The target was a gluconate 2-dehydrogenase subunit 3 family protein from Myxococcota.

Target sequence: MKRRSFLQLAASQLAIGPVGLGVLQACTPPPPEDWRPLALRAATYFPQEDLESARVVGARFLDAVGREEAPLEAELSATLEGLRTSAPEADREVWRDRIARDFEALDTRDVGGWVFAATECHLAALVAMFELRAADLEPPA

Starting minibinder sequence: MDERKIRSAQRILEALFPDYYPEDEVEEKFENAKNDEELFEVVKEVLEEIVDEEEAEKYNDIVKKLFER

Predicted complex (target, then binder):
């Protein structure tokens, strides 16, 4: 499998371009501990080979939110609620549909010149907040 | 031409229409788009293969607006 995903392409450019890497950690307060189970659910949306890329994209999105001093909980609110209420066995299909609706509604974010659905950014942000890797995940039941 | 815009447009179409699998000829047209006008012509061509002309115009406008904001 040699085709890189959109997420991998975006992350590779975001990691090596004119990136303000040094400010990411200084701008972000610790996330609420009760978001960790939701972040683990969010991570299952991404293929294992995309998790590092999700962390890169998510970190850049979080930096942008922090620089604008926007309320992070308000930004993530609908996605967090969806993670609390969604059925685990249908997660990828549910999130794929929500992402399509985001694009239809023009609910997108620009991350370093790459256009993402708002929900994509939210899921990636949760992965980045908890620095989740494949070893942190269990297959959904 | 900005590769990020090309890839974003391709991804948006894949997200909207997950069962669509483009022909090699179409992929080449995306890669060879020189400017926004050519890119959105390719986007419209793809949409017209998936939905009727009225829907294709609707989605083409959505894609254009995603890059205008």
């Amino acid at each position: 499998m040699k085709r890189r995903s959109f997420l991998q392409l975006a992350a590779s450019q975001l990691a090596i371009g004119p990136v303000g890497l040094g400010v990411l950690q200084a701008c972000t307060p610790p996330p609420p501990e009760d978001w960790r189970p939701l972040a683990l659910r969010a991570a299952t949306y991404f293929p294992q080979e995309d998790l590092e890329s999700a962390r890169v994209v998510g970190a850049r999105f979080l930096d942008a939110v922090g620089r604008e001093e926007a309320p992070l909980e308000a930004e993530l609110s609908a996605t967090l609620e969806g993670l609390r209420t969604s059925a685990p066995e249908a997660d990828r299909e549910v999130w794929r549909d929500r992402i399509a609706r985001d694009f239809e509604a023009l609910d997108t974010r620009d991350v370093g010149g790459w256009v993402f659905a708002a929900t994509e950014c939210h899921l990636a942000a949760l992965v980045a907040m908890f620095e989740l890797r494949a070893a942190d995940l269990e297959p959904p039941a | 031409m900005d590769e990020r815009k090309i890839r974003s447009a391709q991804r948006i179409l894949e997200a909207l229409f997950p069962d669509y699998y483009p022909e090699d000829e179409v992929e080449e047209k995306f890669e060879n788009a020189k400017n926004d006008e050519e890119l959105f012509e390719v986007v419209k061509e793809v949409l017209e293969e998936i939905v009727d002309e009225e829907e294709a115009e609707k989605y083409n406008d959505i894609v254009k607006k995603l890059f205008e904001r």

All structures and effects described here are predictions from a structural model, plausible but unverified by experiment.

## Design 1: R7K and A15V

The first design mutated the binder's first helix, where Arg7 lay against the target's Phe6 and Trp114, and Ala15 touched its Phe103. Predicted binding was essentially unchanged. Lys7 kept the same partners, and Val15 reached further, to the target's Ile99 and Ala100, without evident benefit. The starting design remained the incumbent, the best so far.

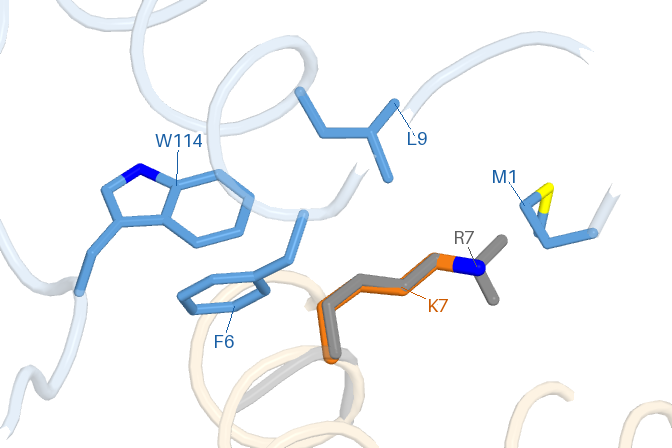
The R7K mutation, with the old side chain in gray, the new one in orange, and target residues including Phe6, Leu9 and Trp114 in blue. Each close-up shows one of several predicted models, with close polar atoms joined by dashes; the description keeps to bonds found in a majority of the models.

## Design 2: R7Y

Arg7, beside the target's Phe6 and Trp114, was next replaced by tyrosine. This made no appreciable difference to predicted binding and was not kept. Tyr7 met the same aromatic residues, suggesting that the site needed nonpolar surface more than positive charge.

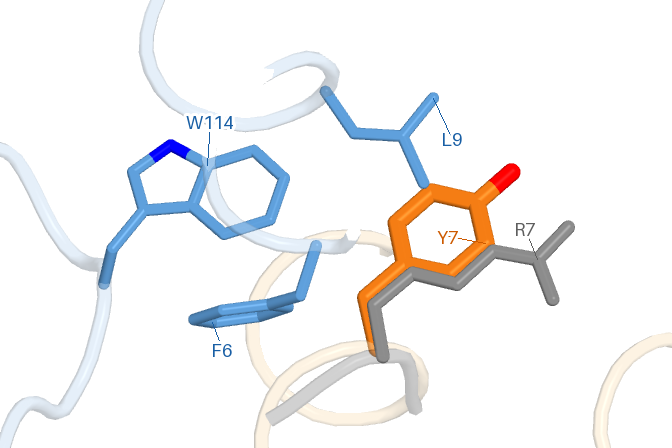
R7Y beside the target's Phe6, Leu9 and Trp114.

## Design 3: R4L

Near the start of the first helix, Arg4 contacted the target's Gln13, Gly113 and Trp114 and hydrogen-bonded to the backbone of Gly112. With leucine there, predicted binding held level, and the incumbent stood. Leu4 retained only Gly113 and Trp114. Further along, the binder's Arg11 formed a hydrogen bond to the target's Val115 backbone as Ser8 lost one, so gains and losses may have balanced.

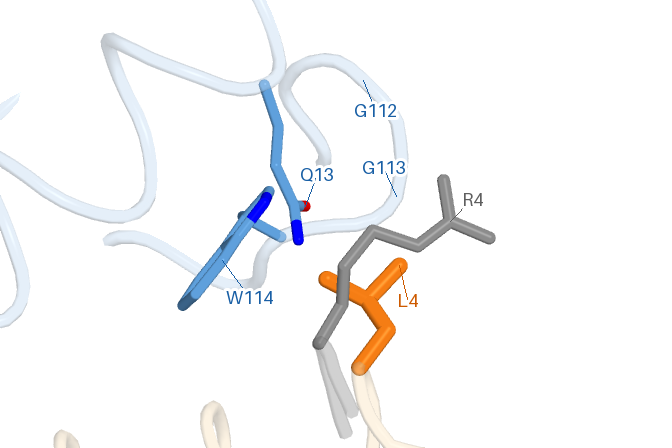
R4L with the target's Gln13, Gly112, Gly113 and Trp114.

## Design 4: R11H

The binder's Arg11 rested on the target's Phe6 and formed a salt bridge with Glu120. Its replacement by histidine was predicted to strengthen binding, and this design became the incumbent. His11 kept Phe6, hydrogen-bonded to Glu120 and also met the target's Phe103. A compact ring probably suited the space between the phenylalanines while still offering the carboxylate a polar partner.

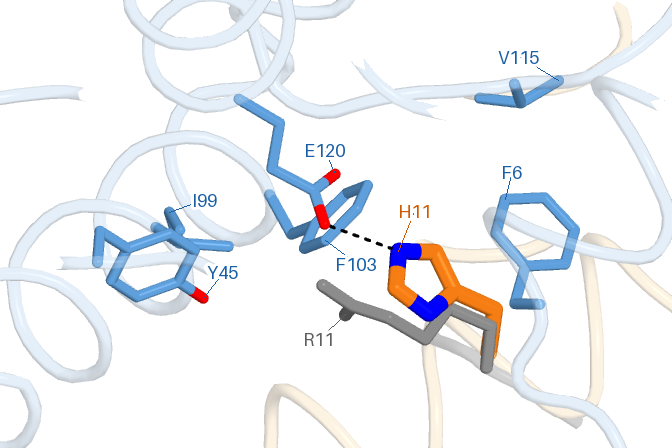
R11H among target residues including Phe6, Phe103 and Glu120.

## Design 5: R4E and R69N

Arg4 still engaged the target's Gly112 to Trp114, while the binder's terminal Arg69 only grazed the target's Thr108. Mutating both left predicted binding much as it was, and neither mutation was retained. Glu4 stayed against Gly113 and Trp114 without the hydrogen bond to Gly112, and Asn69 found no lasting partner. Neither positive charge appeared essential.

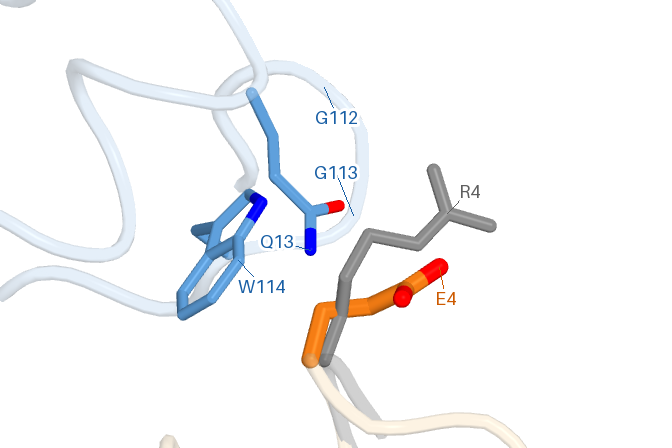
R4E near the target's Gln13, Gly112, Gly113 and Trp114.

## Design 6: R4Y

Tyrosine was then tried in place of Arg4, at the same stretch of the target. The mutation was predicted to weaken binding and was discarded. Tyr4 touched Gly113 and Trp114 but not Gly112, much as the tolerated leucine and glutamate had. Elsewhere, the binder's Ser8 and Phe67 lost contact with the target's Phe6 and Val115, respectively, and its Arg7 came near the like-charged target Arg3. The bulky ring may have shifted the binder's seating.

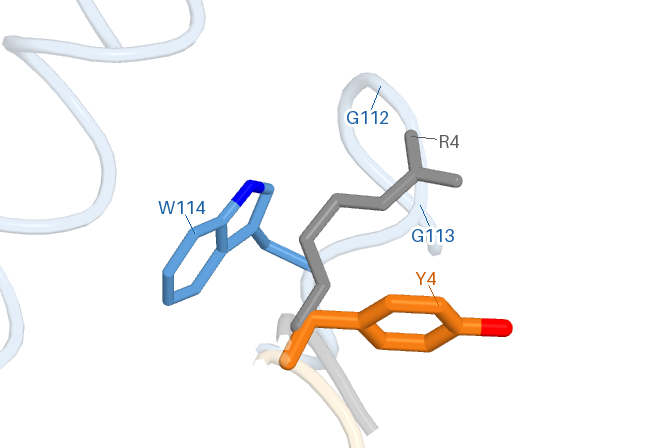
R4Y with the target's Gly112, Gly113 and Trp114.

## Design 7: H11R and E57K

This design restored arginine at His11, which touched the target's Phe6, Phe103 and Glu120, and reversed the charge of Glu57, a fourth-helix residue with no persistent target contact. Together the mutations were predicted to weaken binding, so both were dropped. Arg11 regained its salt bridge but lost Phe103, and Lys57 stayed clear of the target. Position 11 was the likelier cause, although this design could not separate the two.

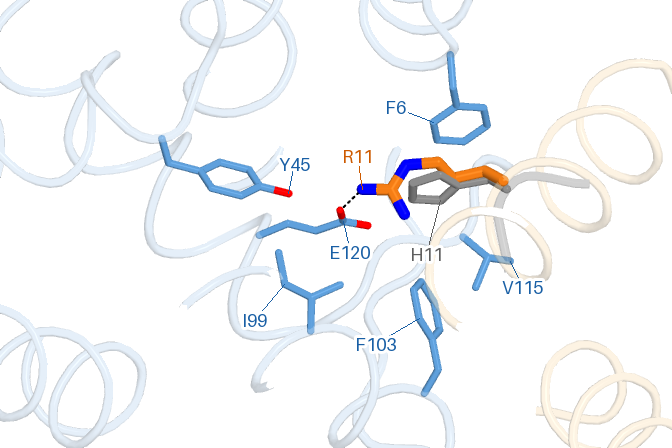
H11R with target residues including Phe6, Phe103 and Glu120.

## Design 8: R4D

Aspartate took the place of Arg4 and its contacts with the target's Gly112, Gly113 and Trp114. Weaker binding was predicted, and the incumbent stayed. Asp4 kept the same partners as the tolerated Glu4, so neither contacts nor charge explained the result. Aspartate's poorer tendency to form a helix may have contributed.

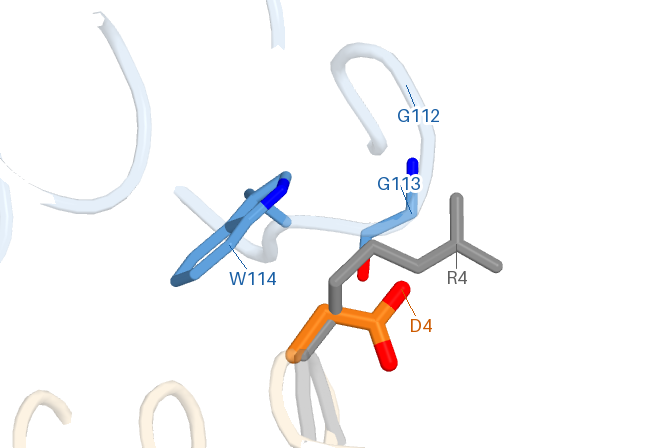
R4D beside the target's Gly112, Gly113 and Trp114.

## Design 9: R4A

Arg4, hydrogen-bonded to the target's Gly112, was next trimmed to alanine. Binding was predicted to remain about the same, and the arginine was kept. Even Ala4 touched the target's Gly113 and Trp114, while the binder's Leu16 picked up Phe103. The hydrogen bond seemed dispensable, and what the tolerated residues shared was a readiness to form helices.

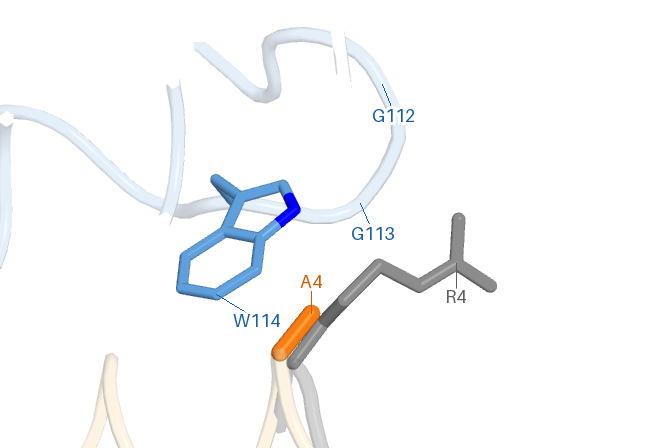
R4A against the target's Gly112, Gly113 and Trp114.

## Design 10: I62F and R69D

In the binder's fourth helix, Ile62 leaned against the target's Glu104; beyond it, Arg69 brushed Thr108. The paired mutations were predicted to weaken binding and were not adopted. Phe62 added the target's Phe103 and Leu106, but the binder's Tyr59 lost its hydrogen bond and packing with Glu104, and Asp69 made no stable contact. The larger ring may have displaced Tyr59, though a cost from Asp69 could not be excluded.

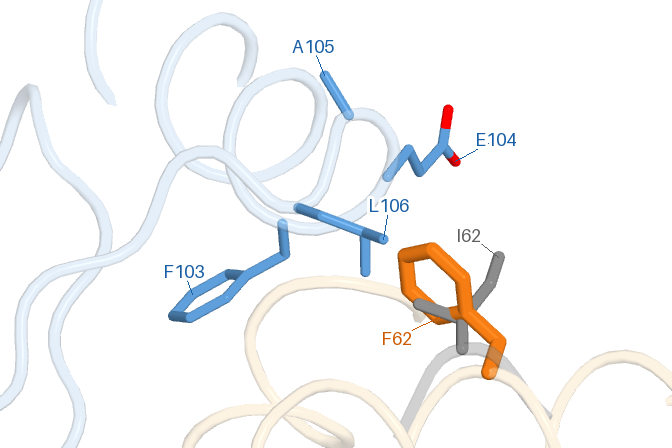
I62F with the target's Phe103, Glu104, Ala105 and Leu106.

## Design 11: F67W

Phe67, late in the fourth helix, sat against the target's Val115. Enlarging it to tryptophan was predicted to weaken binding, and the mutation was set aside. Trp67 had no consistent contact with the target, probably because its indole was too large for the space beside the valine.

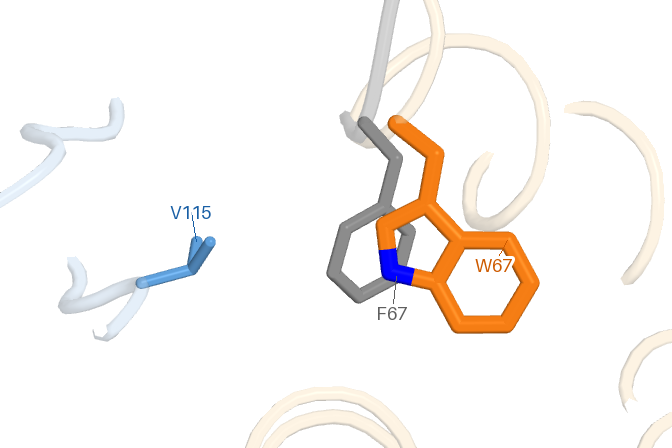
F67W and the target's Val115.

## Design 12: I12V

In the middle of the first helix, Ile12 contacted the target's Phe103. Shortening it to valine had no clear effect on predicted binding, leaving the incumbent in place. Val12 still reached the ring, so the extra carbon apparently mattered little.

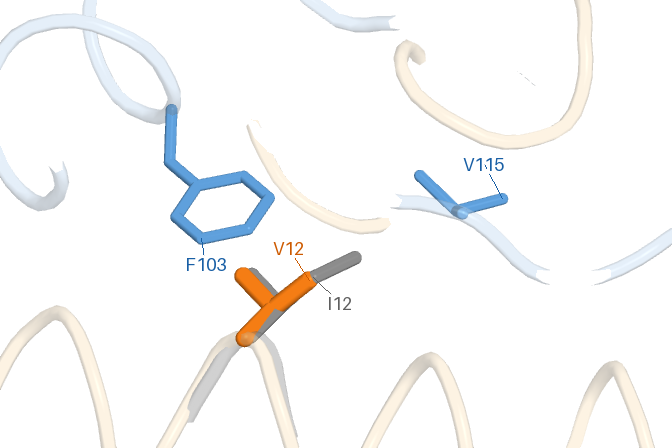
I12V near the target's Phe103 and Val115.

## Design 13: R7Y and F67L

In the incumbent, Arg7 lay along the target's Phe6, Leu9 and Trp114, and Phe67 met Val115. Mutating both was predicted to strengthen binding, and the pair was carried forward. Tyr7 and Leu67 kept their predecessors' partners, and the binder's Leu66 gained the target's Phe103. Since R7Y alone had been neutral, a better fit of the smaller Leu67 was plausible. That earlier test had lacked His11, however, so neither mutation could be given sole credit.

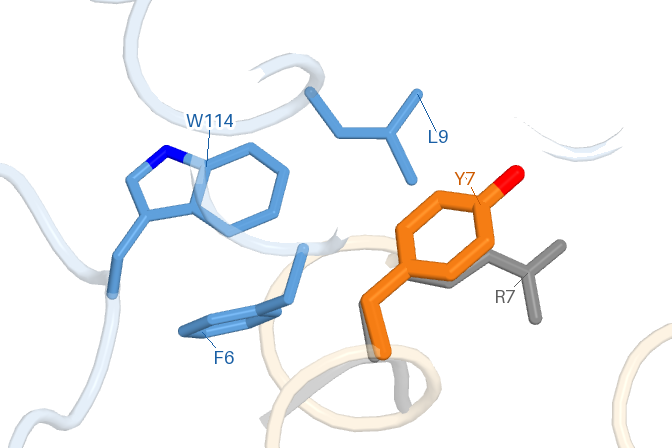
R7Y with the target's Phe6, Leu9 and Trp114.

## Design 14: H11R

His11, between the target's Phe6, Phe103 and Glu120, was returned to arginine, this time alone. The reversion was predicted to weaken binding, and histidine stayed. Arg11 bridged to Glu120 and hydrogen-bonded to the Val115 backbone, but no longer touched Phe103. The binder's Ser8 also lost its contacts with the target's Phe6 and Val115. Loss of Phe103, common to both reversions, suggested that ring packing mattered more here than a salt bridge.

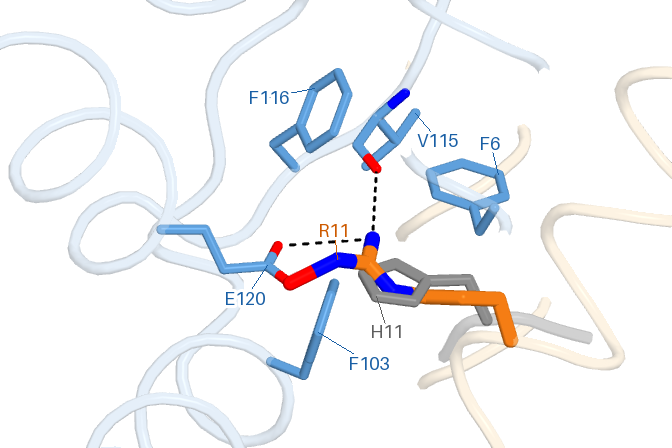
H11R among target residues including Phe6, Phe103, Val115 and Glu120.

## Design 15: E27D

Glu27, in the binder's second helix, formed a salt bridge with the target's Arg3. Substituting aspartate left predicted binding effectively unaltered, and glutamate was retained. Asp27 preserved the bridge, presumably because the flexible arginine could accommodate either length.

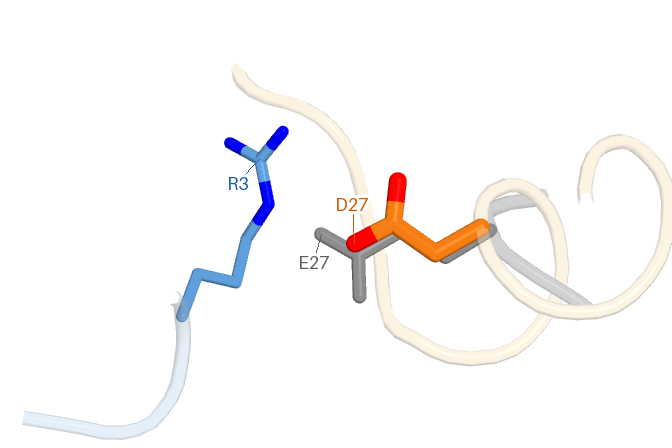
E27D and the target's Arg3.

## Design 16: L66I

Leu66, in the fourth helix, nestled against the target's Phe103, Leu106 and Thr108. Its isomer isoleucine was predicted to strengthen binding, giving a new incumbent. Ile66 had the same partners, but the binder's Arg69 now hydrogen-bonded to the backbone of the target's Leu106. The different branching may have seated the end of the helix more snugly.

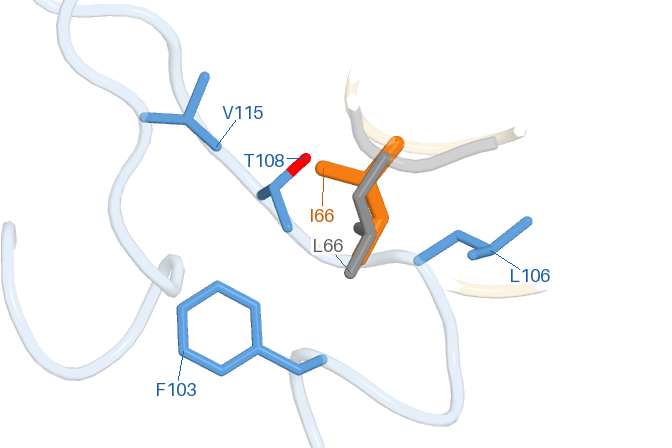
L66I with the target's Phe103, Leu106, Thr108 and Val115.

## Design 17: K65Y

The neighboring Lys65 ran alongside the target's Leu106. With tyrosine in its place, binding was predicted to be comparable, and the mutation was not taken up. Tyr65 touched only the same leucine, which the lysine's aliphatic stem probably covered well enough.

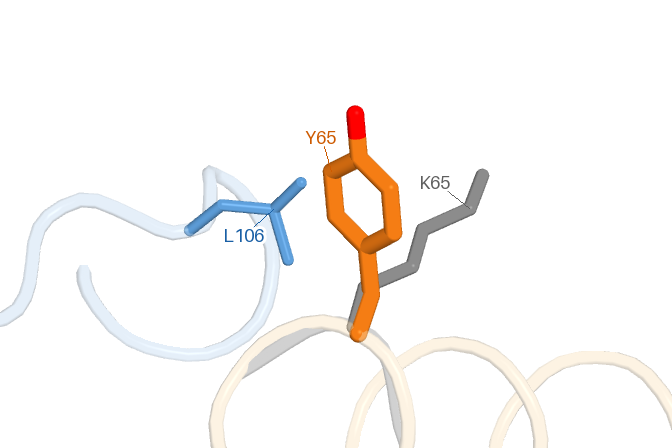
K65Y beside the target's Leu106.

## Design 18: A15E

Ala15, which touched the target's Phe103, was replaced by glutamate. No appreciable change in binding was predicted, and alanine remained. Glu15 extended to the target's Ile99 but also approached the like-charged Glu120. Repulsion may have offset the extra packing, although Val15 had also reached Ile99 without evident gain.

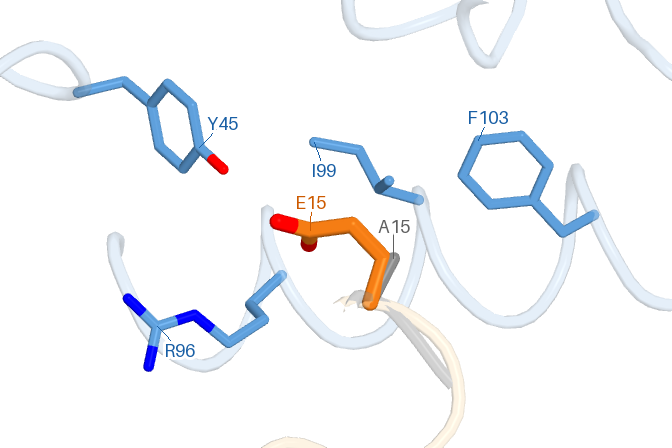
A15E among the target's Tyr45, Arg96, Ile99 and Phe103.

## What the target wants from a binder

Design 16 was the best overall. It carried R7Y, R11H, L66I and F67L, had a confidently modelled interface, and was predicted to bind far more strongly than the starting design.

Final sequence: MDERKIYSAQHILEALFPDYYPEDEVEEKFENAKNDEELFEVVKEVLEEIVDEEEAEKYNDIVKKILER

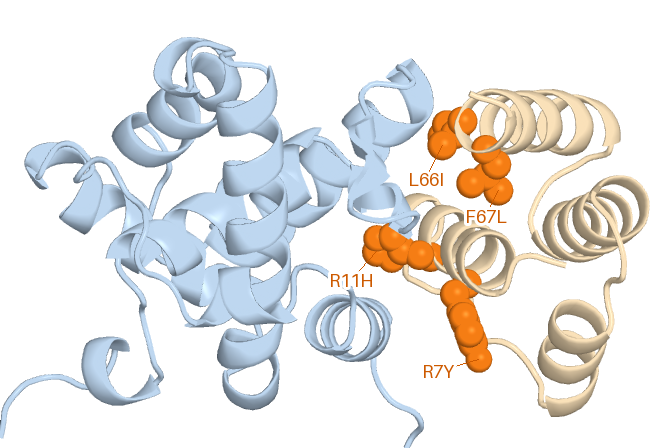
The final complex, with the target in pale blue, the binder in pale orange, and side chains that differ from the start as orange spheres.

The predictions favored close coverage of the target's nonpolar surface by the binder's first and fourth helices. Binder position 11 was best served by histidine, which joined the target's Phe6 and Phe103 while hydrogen-bonding to Glu120. Aliphatic residues at binder positions 12, 16 and 66 also surrounded Phe103, with isoleucine preferred to leucine at 66. Tyr7, against the target's Phe6, Leu9 and Trp114, and Leu67, against Val115, were favored as a pair.

Polar contacts completed the modelled interface. The binder's Ser8 and Arg69 hydrogen-bonded to the target backbone at Val115 and Leu106, Tyr59 held the target's Glu104, and Glu14 and Glu27 paired with its Arg3. Binder positions 15 and 65 tolerated varied side chains, and position 4 accepted good helix formers.

The predictions argued against arginine at binder position 11, tyrosine or aspartate at 4, tryptophan at 67 and, less certainly, phenylalanine at 62. Throughout, they rewarded a good fit more than added bulk or charge.